The target is a YpoC-like domain-containing protein from Sporosarcina: MNQEELKESVRQTLELWSEQKPNLEKAYAVRDESRMLLLKPAIEQLERLIRQSGTEEHPHTNRIQYVLEPYNYTERIEFIKLQNTSHYALVQLTMLYDEVKKKAARLRVQR

The starting design is a 70-residue minibinder: DKEKLIKEFAKELKKEAKKFGPKSPEYGKIMSYIFELESKAQEEGMSEEEIKAKFDKVMKKVEKIVKAHQ

Co-folded model of the target and the binder:
């Protein structure tokens, strides 16, 4: 995926997230029985965006990771799925979206 | 290096989390503290001294959670 396509995918994903977030916050605050059903699409679209970003070598660890990969991504995503009835899952997912947004804002647009 | 230090602190805090079931509220709360510490340390460019100070504060909060369930 080229950088322009990735930036558009980021924009679309964050737009969906901005619509989903208030519904998720409401559902988790009242412990709505369907909250996990609302969480699942938000997890999947973030995972899709991160996968679509492609891979690079991490500057400090030399490990291969996704371009938009948040710190400790694999463990945090597993935590969100494991703790999906808990408001801590929503807090953590929110943090992951914020980190991806920041990483995406640092994607080069210069010529 | 700072990433090794953060990893070692997280490992110690995870030992406390593992005293609870992985679906329990206590596990969720402790792991949430760990992830917040890791995220802040990476994002804010903290010194090793600042990381240690925050680790100590988080460990005290975790110890209270563990003590409340003894």
């Amino acid at each position: 995926m080229n950088q322009e396509e990735l930036k558009e995918s980021v924009r679309q994903t964050l737009e969906l997230w901005s619509e989903q977030k208030p519904n998720l916050e409401k559902a988790y605050a009242v412990r709505d029985e369907s909250r996990m059903l609302l969480l699942k699409p938000a997890i999947e679209q973030l995972e899709r965006l991160i996968r679509q970003s492609g891979t690079e070598e991490h500057p400090h660890t030399n490990r291969i990771q996704y371009v938009l990969e948040p710190y400790n991504y694999t463990e945090r995503i597993e935590f969100i799925k494991l703790q999906n009835t808990s408001h801590y899952a929503l807090v953590q997912l929110t943090m992951l979206y914020d980190e991806v947004k920041k990483k995406a804002a640092r994607l080069r647009v210069q010529r | 290096d700072k990433e090794k230090l953060i990893k070692e602190f997280a490992k110690e805090l995870k030992k406390e989390a593992k005293k609870f079931g992985p679906k329990s509220p206590e596990y969720g709360k402790i792991m949430s503290y760990i992830f917040e510490l890791e995220s802040k340390a990476q994002e804010e460019g903290m010194s090793e001294e600042e990381i240690k100070a925050k680790f100590d504060k988080v460990m005290k909060k975790v110890e209270k959670i563990v003590k409340a369930h003894q």

The site is mostly helical. The binder's second helix lies across it, with F35 set among target E75, R76, F79 and Q92, while the preceding loop hydrogen bonds through its backbone to target Q83. Binder K14 and E43 form salt bridges with target E75 and K102, respectively. All structures and binding outcomes here are computed rather than measured.

## Step 1: Y27K

Binder Y27, in helix 2, only grazes target F79 and Q83. With Y27K, predicted binding suffers, so the start remains the working design. The lysine finds no steady partner, and new contacts from binder S32 to target Q92 and binder E36 to target M95 do not compensate. The ring may help support the binder's local structure.

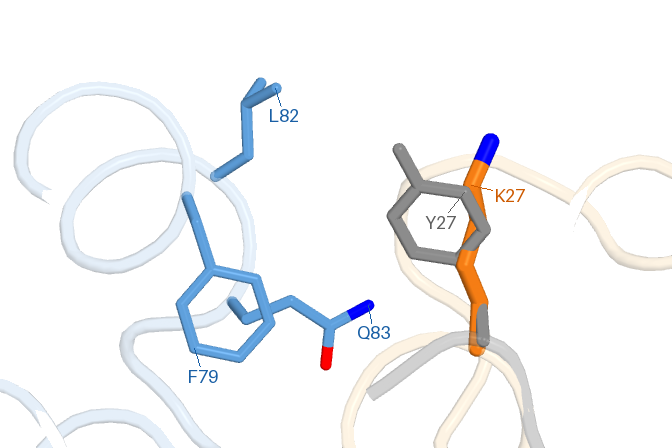
Y27K near target F79, L82 and Q83, with the old side chain gray, the new one orange and target residues blue. The close-ups each come from a single predicted structure, whose polar contacts are dashed; only those that persist from model to model count as bonds in the text.

## Step 2: E38M

Binder E38, in helix 2, rests against target Y71 and hydrogen bonds to N72. All told, the E38M variant is predicted to bind about as before, and is not kept. Methionine retains only a glancing contact with N72, suggesting that the glutamate's interactions add little net benefit.

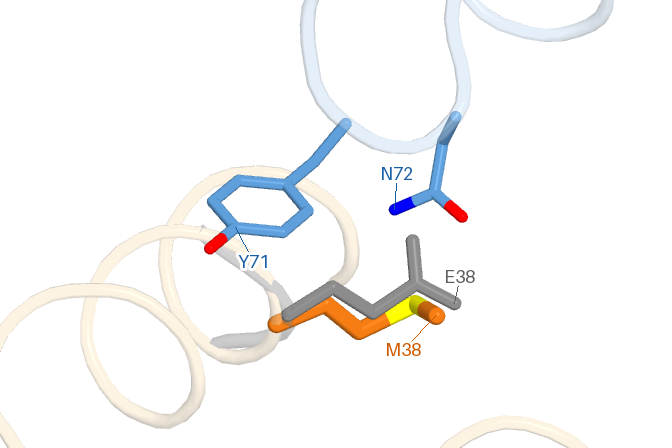
E38M beside target Y71 and N72.

## Step 3: E3D

Binder E3, early in helix 1, just brushes target Y71. Essentially no effect on affinity is expected from E3D, and E3 stays. The shorter acid has no steady target contact, but there was probably little to lose.

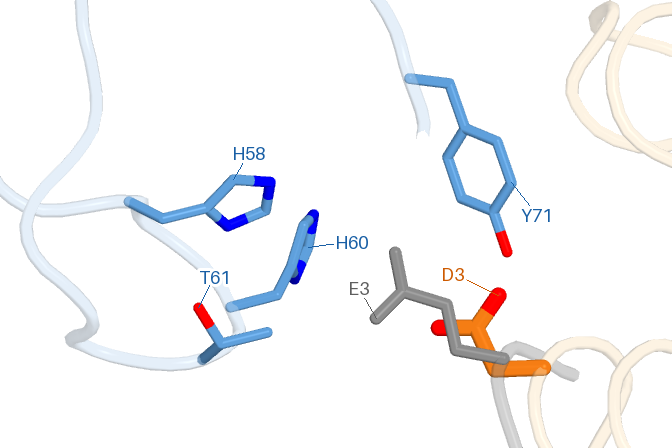
E3D with target H58, H60, T61 and Y71.

## Step 4: K14H

Binder K14 reaches from helix 1 to form a salt bridge with target E75. With K14H, the binder is modelled to hold the target far more loosely, so lysine stays. Histidine hardly reaches E75. It is shorter and mostly uncharged at neutral pH, making the lost charge pair a likely cause.

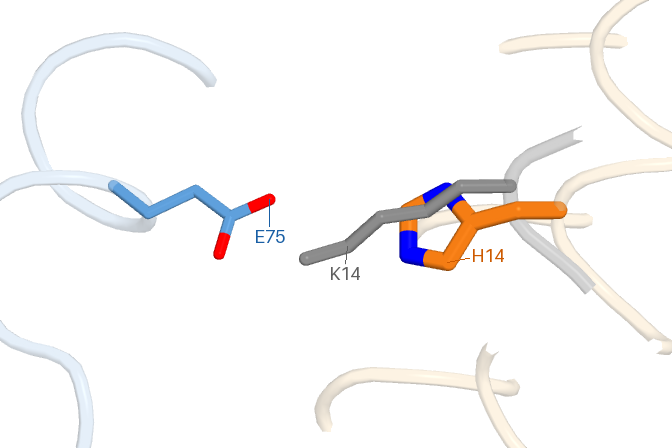
K14H opposite target E75.

## Step 5: E3I

This mutation puts a branched hydrocarbon in place of binder E3, which lightly touches target Y71. When E3I is introduced, the predicted complex is about as tight as before, and the working design stands. Like aspartate, isoleucine makes no lasting contact, so this position seems peripheral.

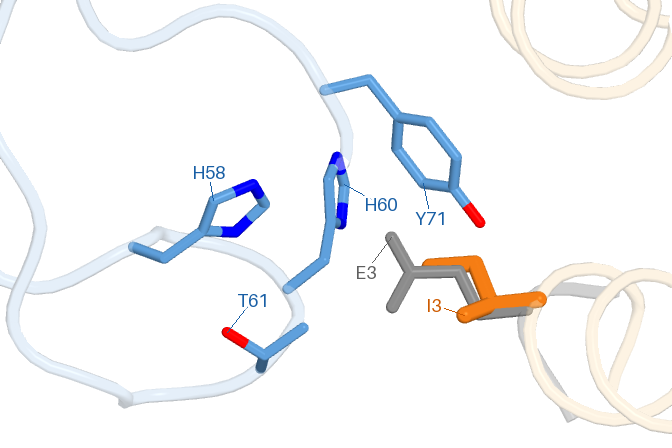
E3I with target H58, H60, T61 and Y71.

## Step 6: K29E

Binder K29, in helix 2, lies against target Y88. Under the K29E charge reversal, the computed interaction is largely unaffected, and K29 stays. Glutamate also leans on Y88, suggesting that the ring meets the carbon stem both residues share, whatever the charge at the tip.

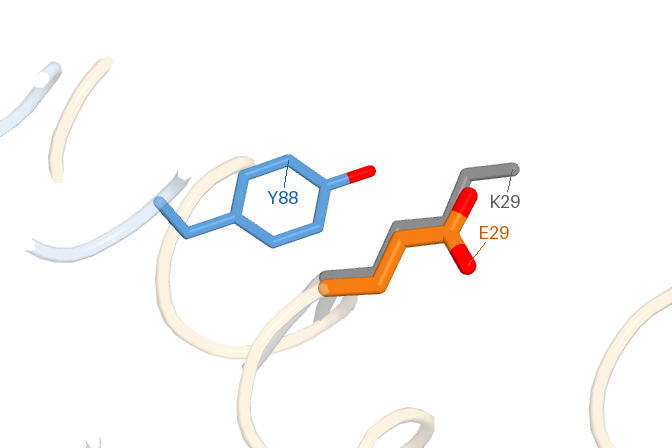
K29E beside target Y88.

## Step 7: S32N

Binder S32, a turn further along, also sits against target Y88. With S32N, predicted binding improves, and the mutation joins the working design. Asparagine keeps the Y88 contact and hydrogen bonds to target Q92, while binder E36 settles against target M95. The longer amide plausibly reaches Q92 with better geometry. Similar contacts accompany a loss in step 1, though, so their presence alone guarantees nothing.

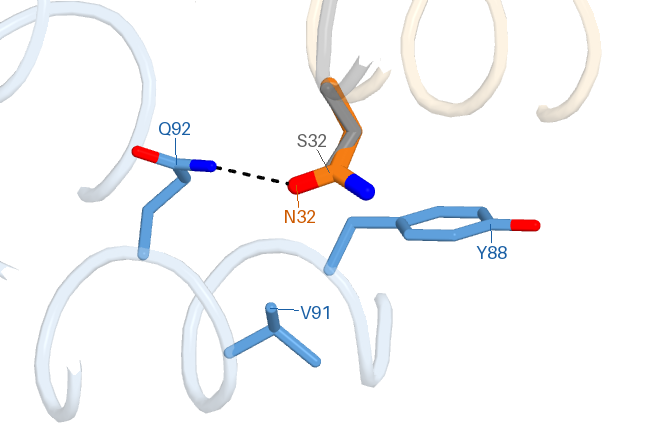
S32N among target Y88, V91 and Q92.

## Step 8: Q42M

Binder Q42, late in helix 2, rests on target Y71. Overall, the Q42M variant is predicted to bind more strongly, and it is carried forward with S32N. The partner is still Y71, so the gain probably reflects the quality of that contact. Methionine offers the ring a flexible, nonpolar surface and costs less to remove from water than an amide.

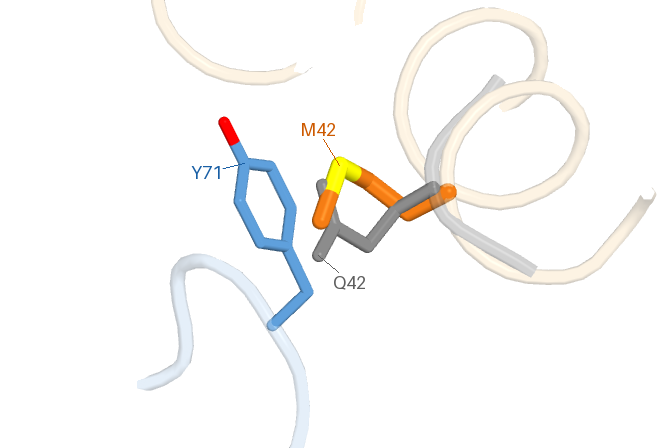
Q42M against target Y71.

## Step 9: F35W

Binder F35 occupies the middle of the site, touching target E75, R76, F79 and Q92. The expected effect of F35W on affinity is negligible, so phenylalanine stays.

Tryptophan keeps those partners, reaches target N72 and hydrogen bonds to E75. Other contacts shift: binder Y27 replaces M31 against target F79, for example, and binder S24 loses its backbone hydrogen bond to target Q83. The larger ring seems to fit, with gains and losses roughly cancelling.

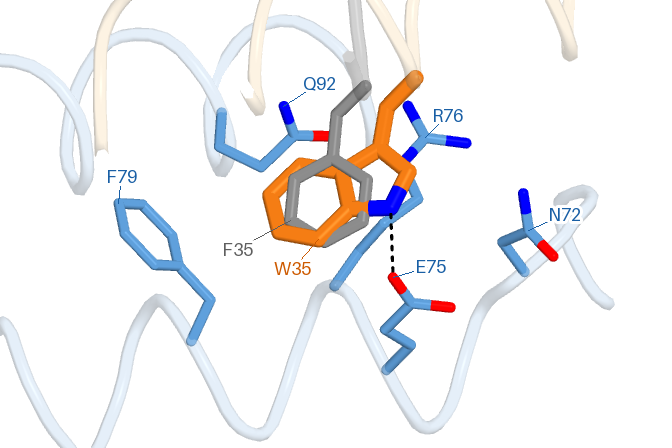
F35W among target N72, E75, R76, F79 and Q92.

## Step 10: F35N and E36L

These mutations replace the binder's central ring and its neighbour E36, which lies against target M95. The modelled binder holds the target far more loosely, and neither is kept. N35 touches only target Q92, L36 stays on M95, and binder N32 loses its hydrogen bond to Q92. New contacts from binder K7 and E38 to target Y71 do not rescue it. Losing the ring is the likeliest cause, although neither mutation is tested alone.

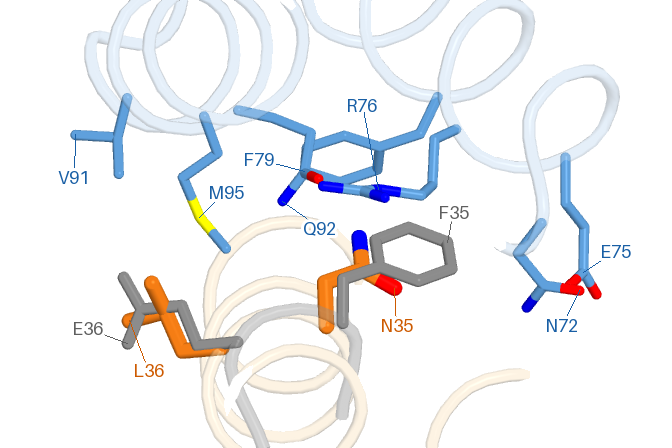
F35N and E36L with target N72, E75, R76, F79, V91, Q92 and M95.

## Step 11: M31K

Binder M31, in helix 2, nestles against target F79. When M31K is introduced, the predicted complex is weaker, so methionine stays. Lysine still touches F79, and binder N32 gains a hydrogen bond to the backbone of target Y88. The penalty may come from partly burying a charge against a nonpolar surface.

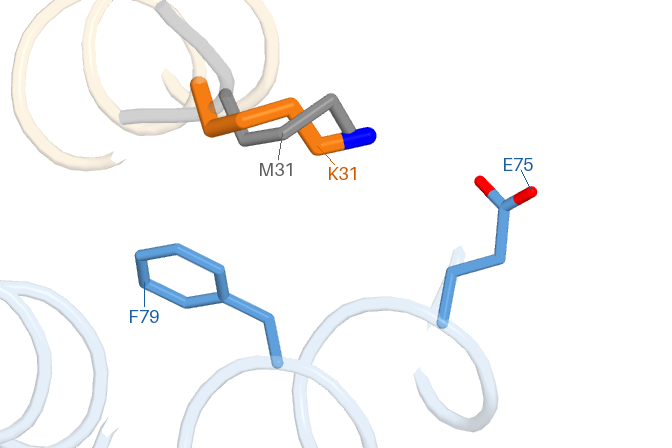
M31K near target E75 and F79.

## Step 12: K29E

Binder K29 still contacts target Y88, and its charge is now reversed alongside N32 and M42. Under this variant, the interaction is again predicted to be much the same, and K29 is retained. Glutamate keeps the Y88 contact, supporting the idea that charge matters little here. Binder E43 also comes near the like-charged target E99, without an evident net cost.

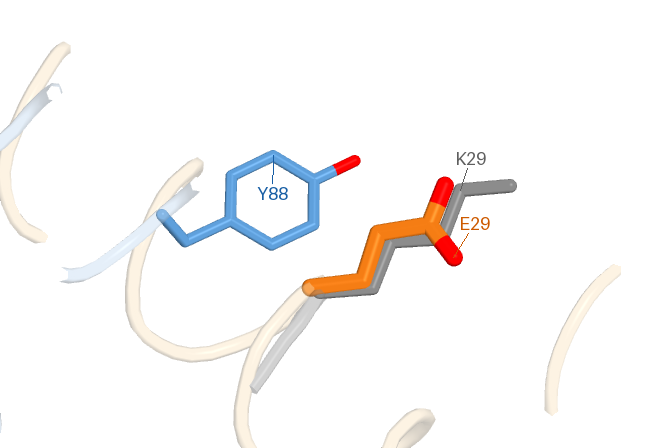
K29E next to target Y88.

## Step 13: K7E

Binder K7, in helix 1, sits near another positive charge, target R63. With K7E, predicted binding hardly changes, and the mutation is dropped. Glutamate removes the like-charge pairing and skims target Y71, while binder E43 loses its packing against target K102. Water may screen the original repulsion enough that relieving it gains little.

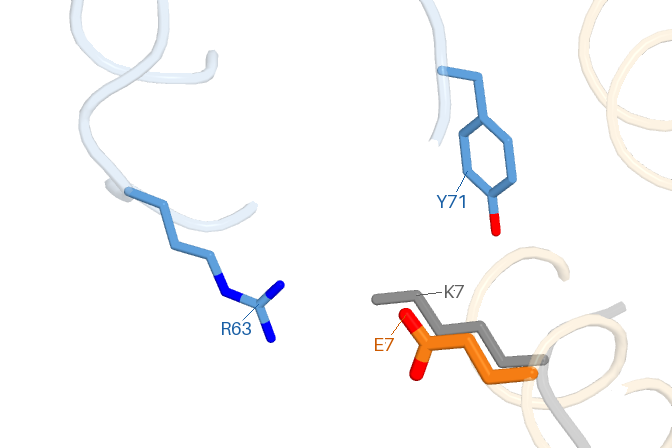
K7E near target R63 and Y71.

## Step 14: P25E and E36V

Binder P25, at the start of helix 2, has no steady target partner, while E36 rests on target M95. All told, the double variant is predicted to bind more strongly, and both mutations enter the working design.

E25 lies against target Y88 and hydrogen bonds to it, and V36 keeps the M95 contact, although binder E43 packs less closely with target K102. The new hydrogen bond, a better nonpolar match to M95, or both could explain the gain.

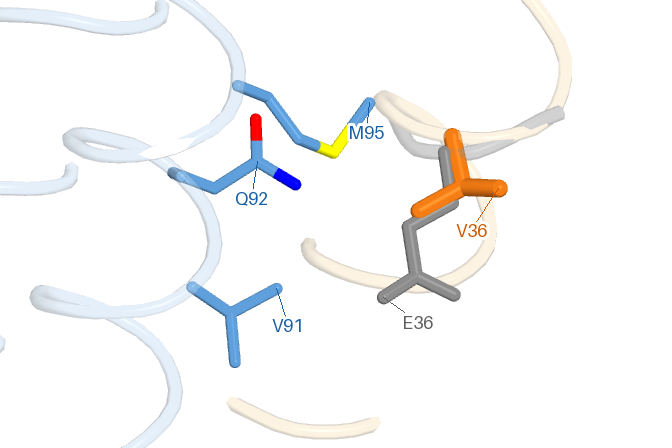
E36V beside target V91, Q92 and M95.

## Step 15: E25K and F35R

Binder E25 hydrogen bonds to target Y88, and F35 sits among target E75, R76, F79 and Q92. The expected effect of making both positive is severely detrimental to affinity, and the pair is discarded. The variant cannot be placed reliably on the target, so its contacts are unknown. Putting arginine beside target R76 and F79 is a plausible problem, but losing the glutamate may also contribute.

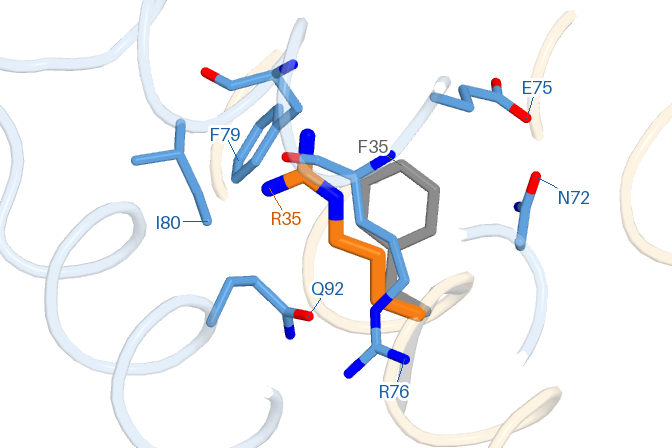
F35R laid onto the earlier design's pose, with target N72, E75, R76, F79, I80 and Q92.

## Step 16: E38Q

Binder E38 still touches target Y71 and hydrogen bonds to N72. With E38Q, the binder is modelled to bind much like the working design, which stays unchanged. Glutamine preserves both interactions, so the negative charge appears dispensable, in line with E38M.

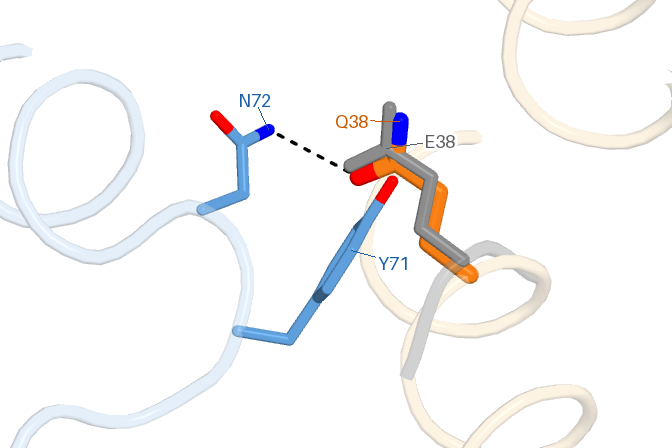
E38Q beside target Y71 and N72.

## Step 17: K14N and E38L

Binder K14 pairs with target E75, while E38 contacts target Y71 and N72. When both mutations are introduced, the predicted complex is weaker, and neither is kept. N14 has no steady partner, L38 keeps only Y71, and binder E3 and K7 lose their proximity to target Y71 and R63, respectively.

The earlier single mutations point to the lost salt bridge as the main cost. The contacts do not explain why the penalty is milder than for K14H.

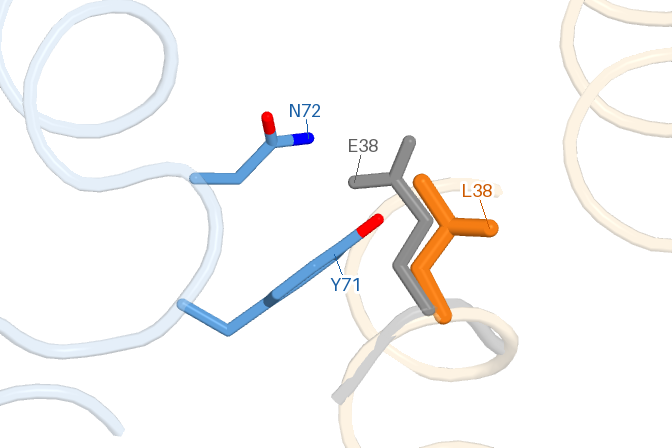
E38L beside target Y71 and N72.

## Step 18: G28Y

Binder G28, in helix 2, lies just within reach of target F79, Q83 and Y88. Under G28Y, the computed interaction is strongly disfavoured, so glycine stays. Tyrosine hydrogen bonds to target Q83 and presses against Q83, S86 and Y88. However, binder K23 leaves target L82, and binder S24 and E25 lose their hydrogen bonds to Q83 and Y88, respectively. The bulky ring probably wedges this end of the interface apart.

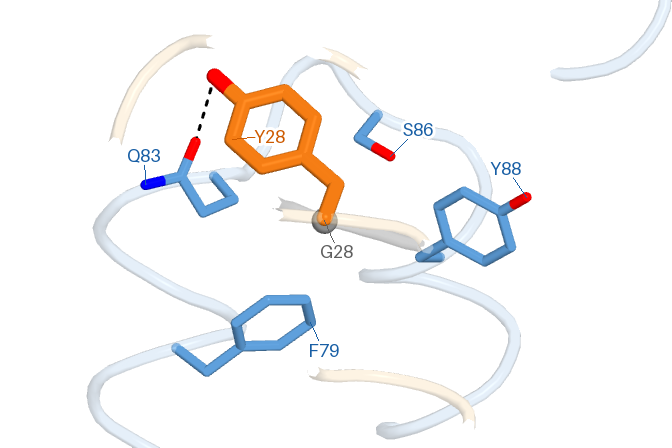
G28Y among target F79, Q83, S86 and Y88.

## The resulting design

The best design carries P25E, S32N, E36V and Q42M, and is predicted to bind far better than the start, with a confidently modelled interface.

Its sequence is: DKEKLIKEFAKELKKEAKKFGPKSEEYGKIMNYIFVLESKAMEEGMSEEEIKAKFDKVMKKVEKIVKAHQ

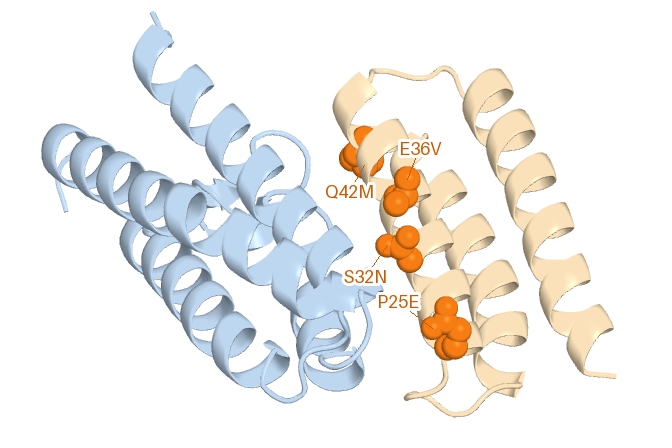
The whole final complex, with the target pale blue, the binder pale orange and side chains that differ from the start as orange spheres.

The predictions favour a binder with an aromatic residue at 35, phenylalanine or tryptophan, set among target E75, R76, F79 and Q92. Around it, they favour methionine at 31 against target F79 and at 42 against target Y71, lysine at 14 to pair with target E75, and asparagine at 32 to hydrogen bond to target Q92. Glutamate at 25 and valine at 36, facing target Y88 and M95, are supported only as a pair.

Binder positions 3, 7, 29 and 38 tolerate the single mutations tried. The changes to avoid, on these predictions, are a small polar or charged residue at 35, lysine at 27 or 31, loss of the long positive side chain at 14, and bulk at 28, where glycine appears to let the neighbouring loop lie against target L82 and Q83.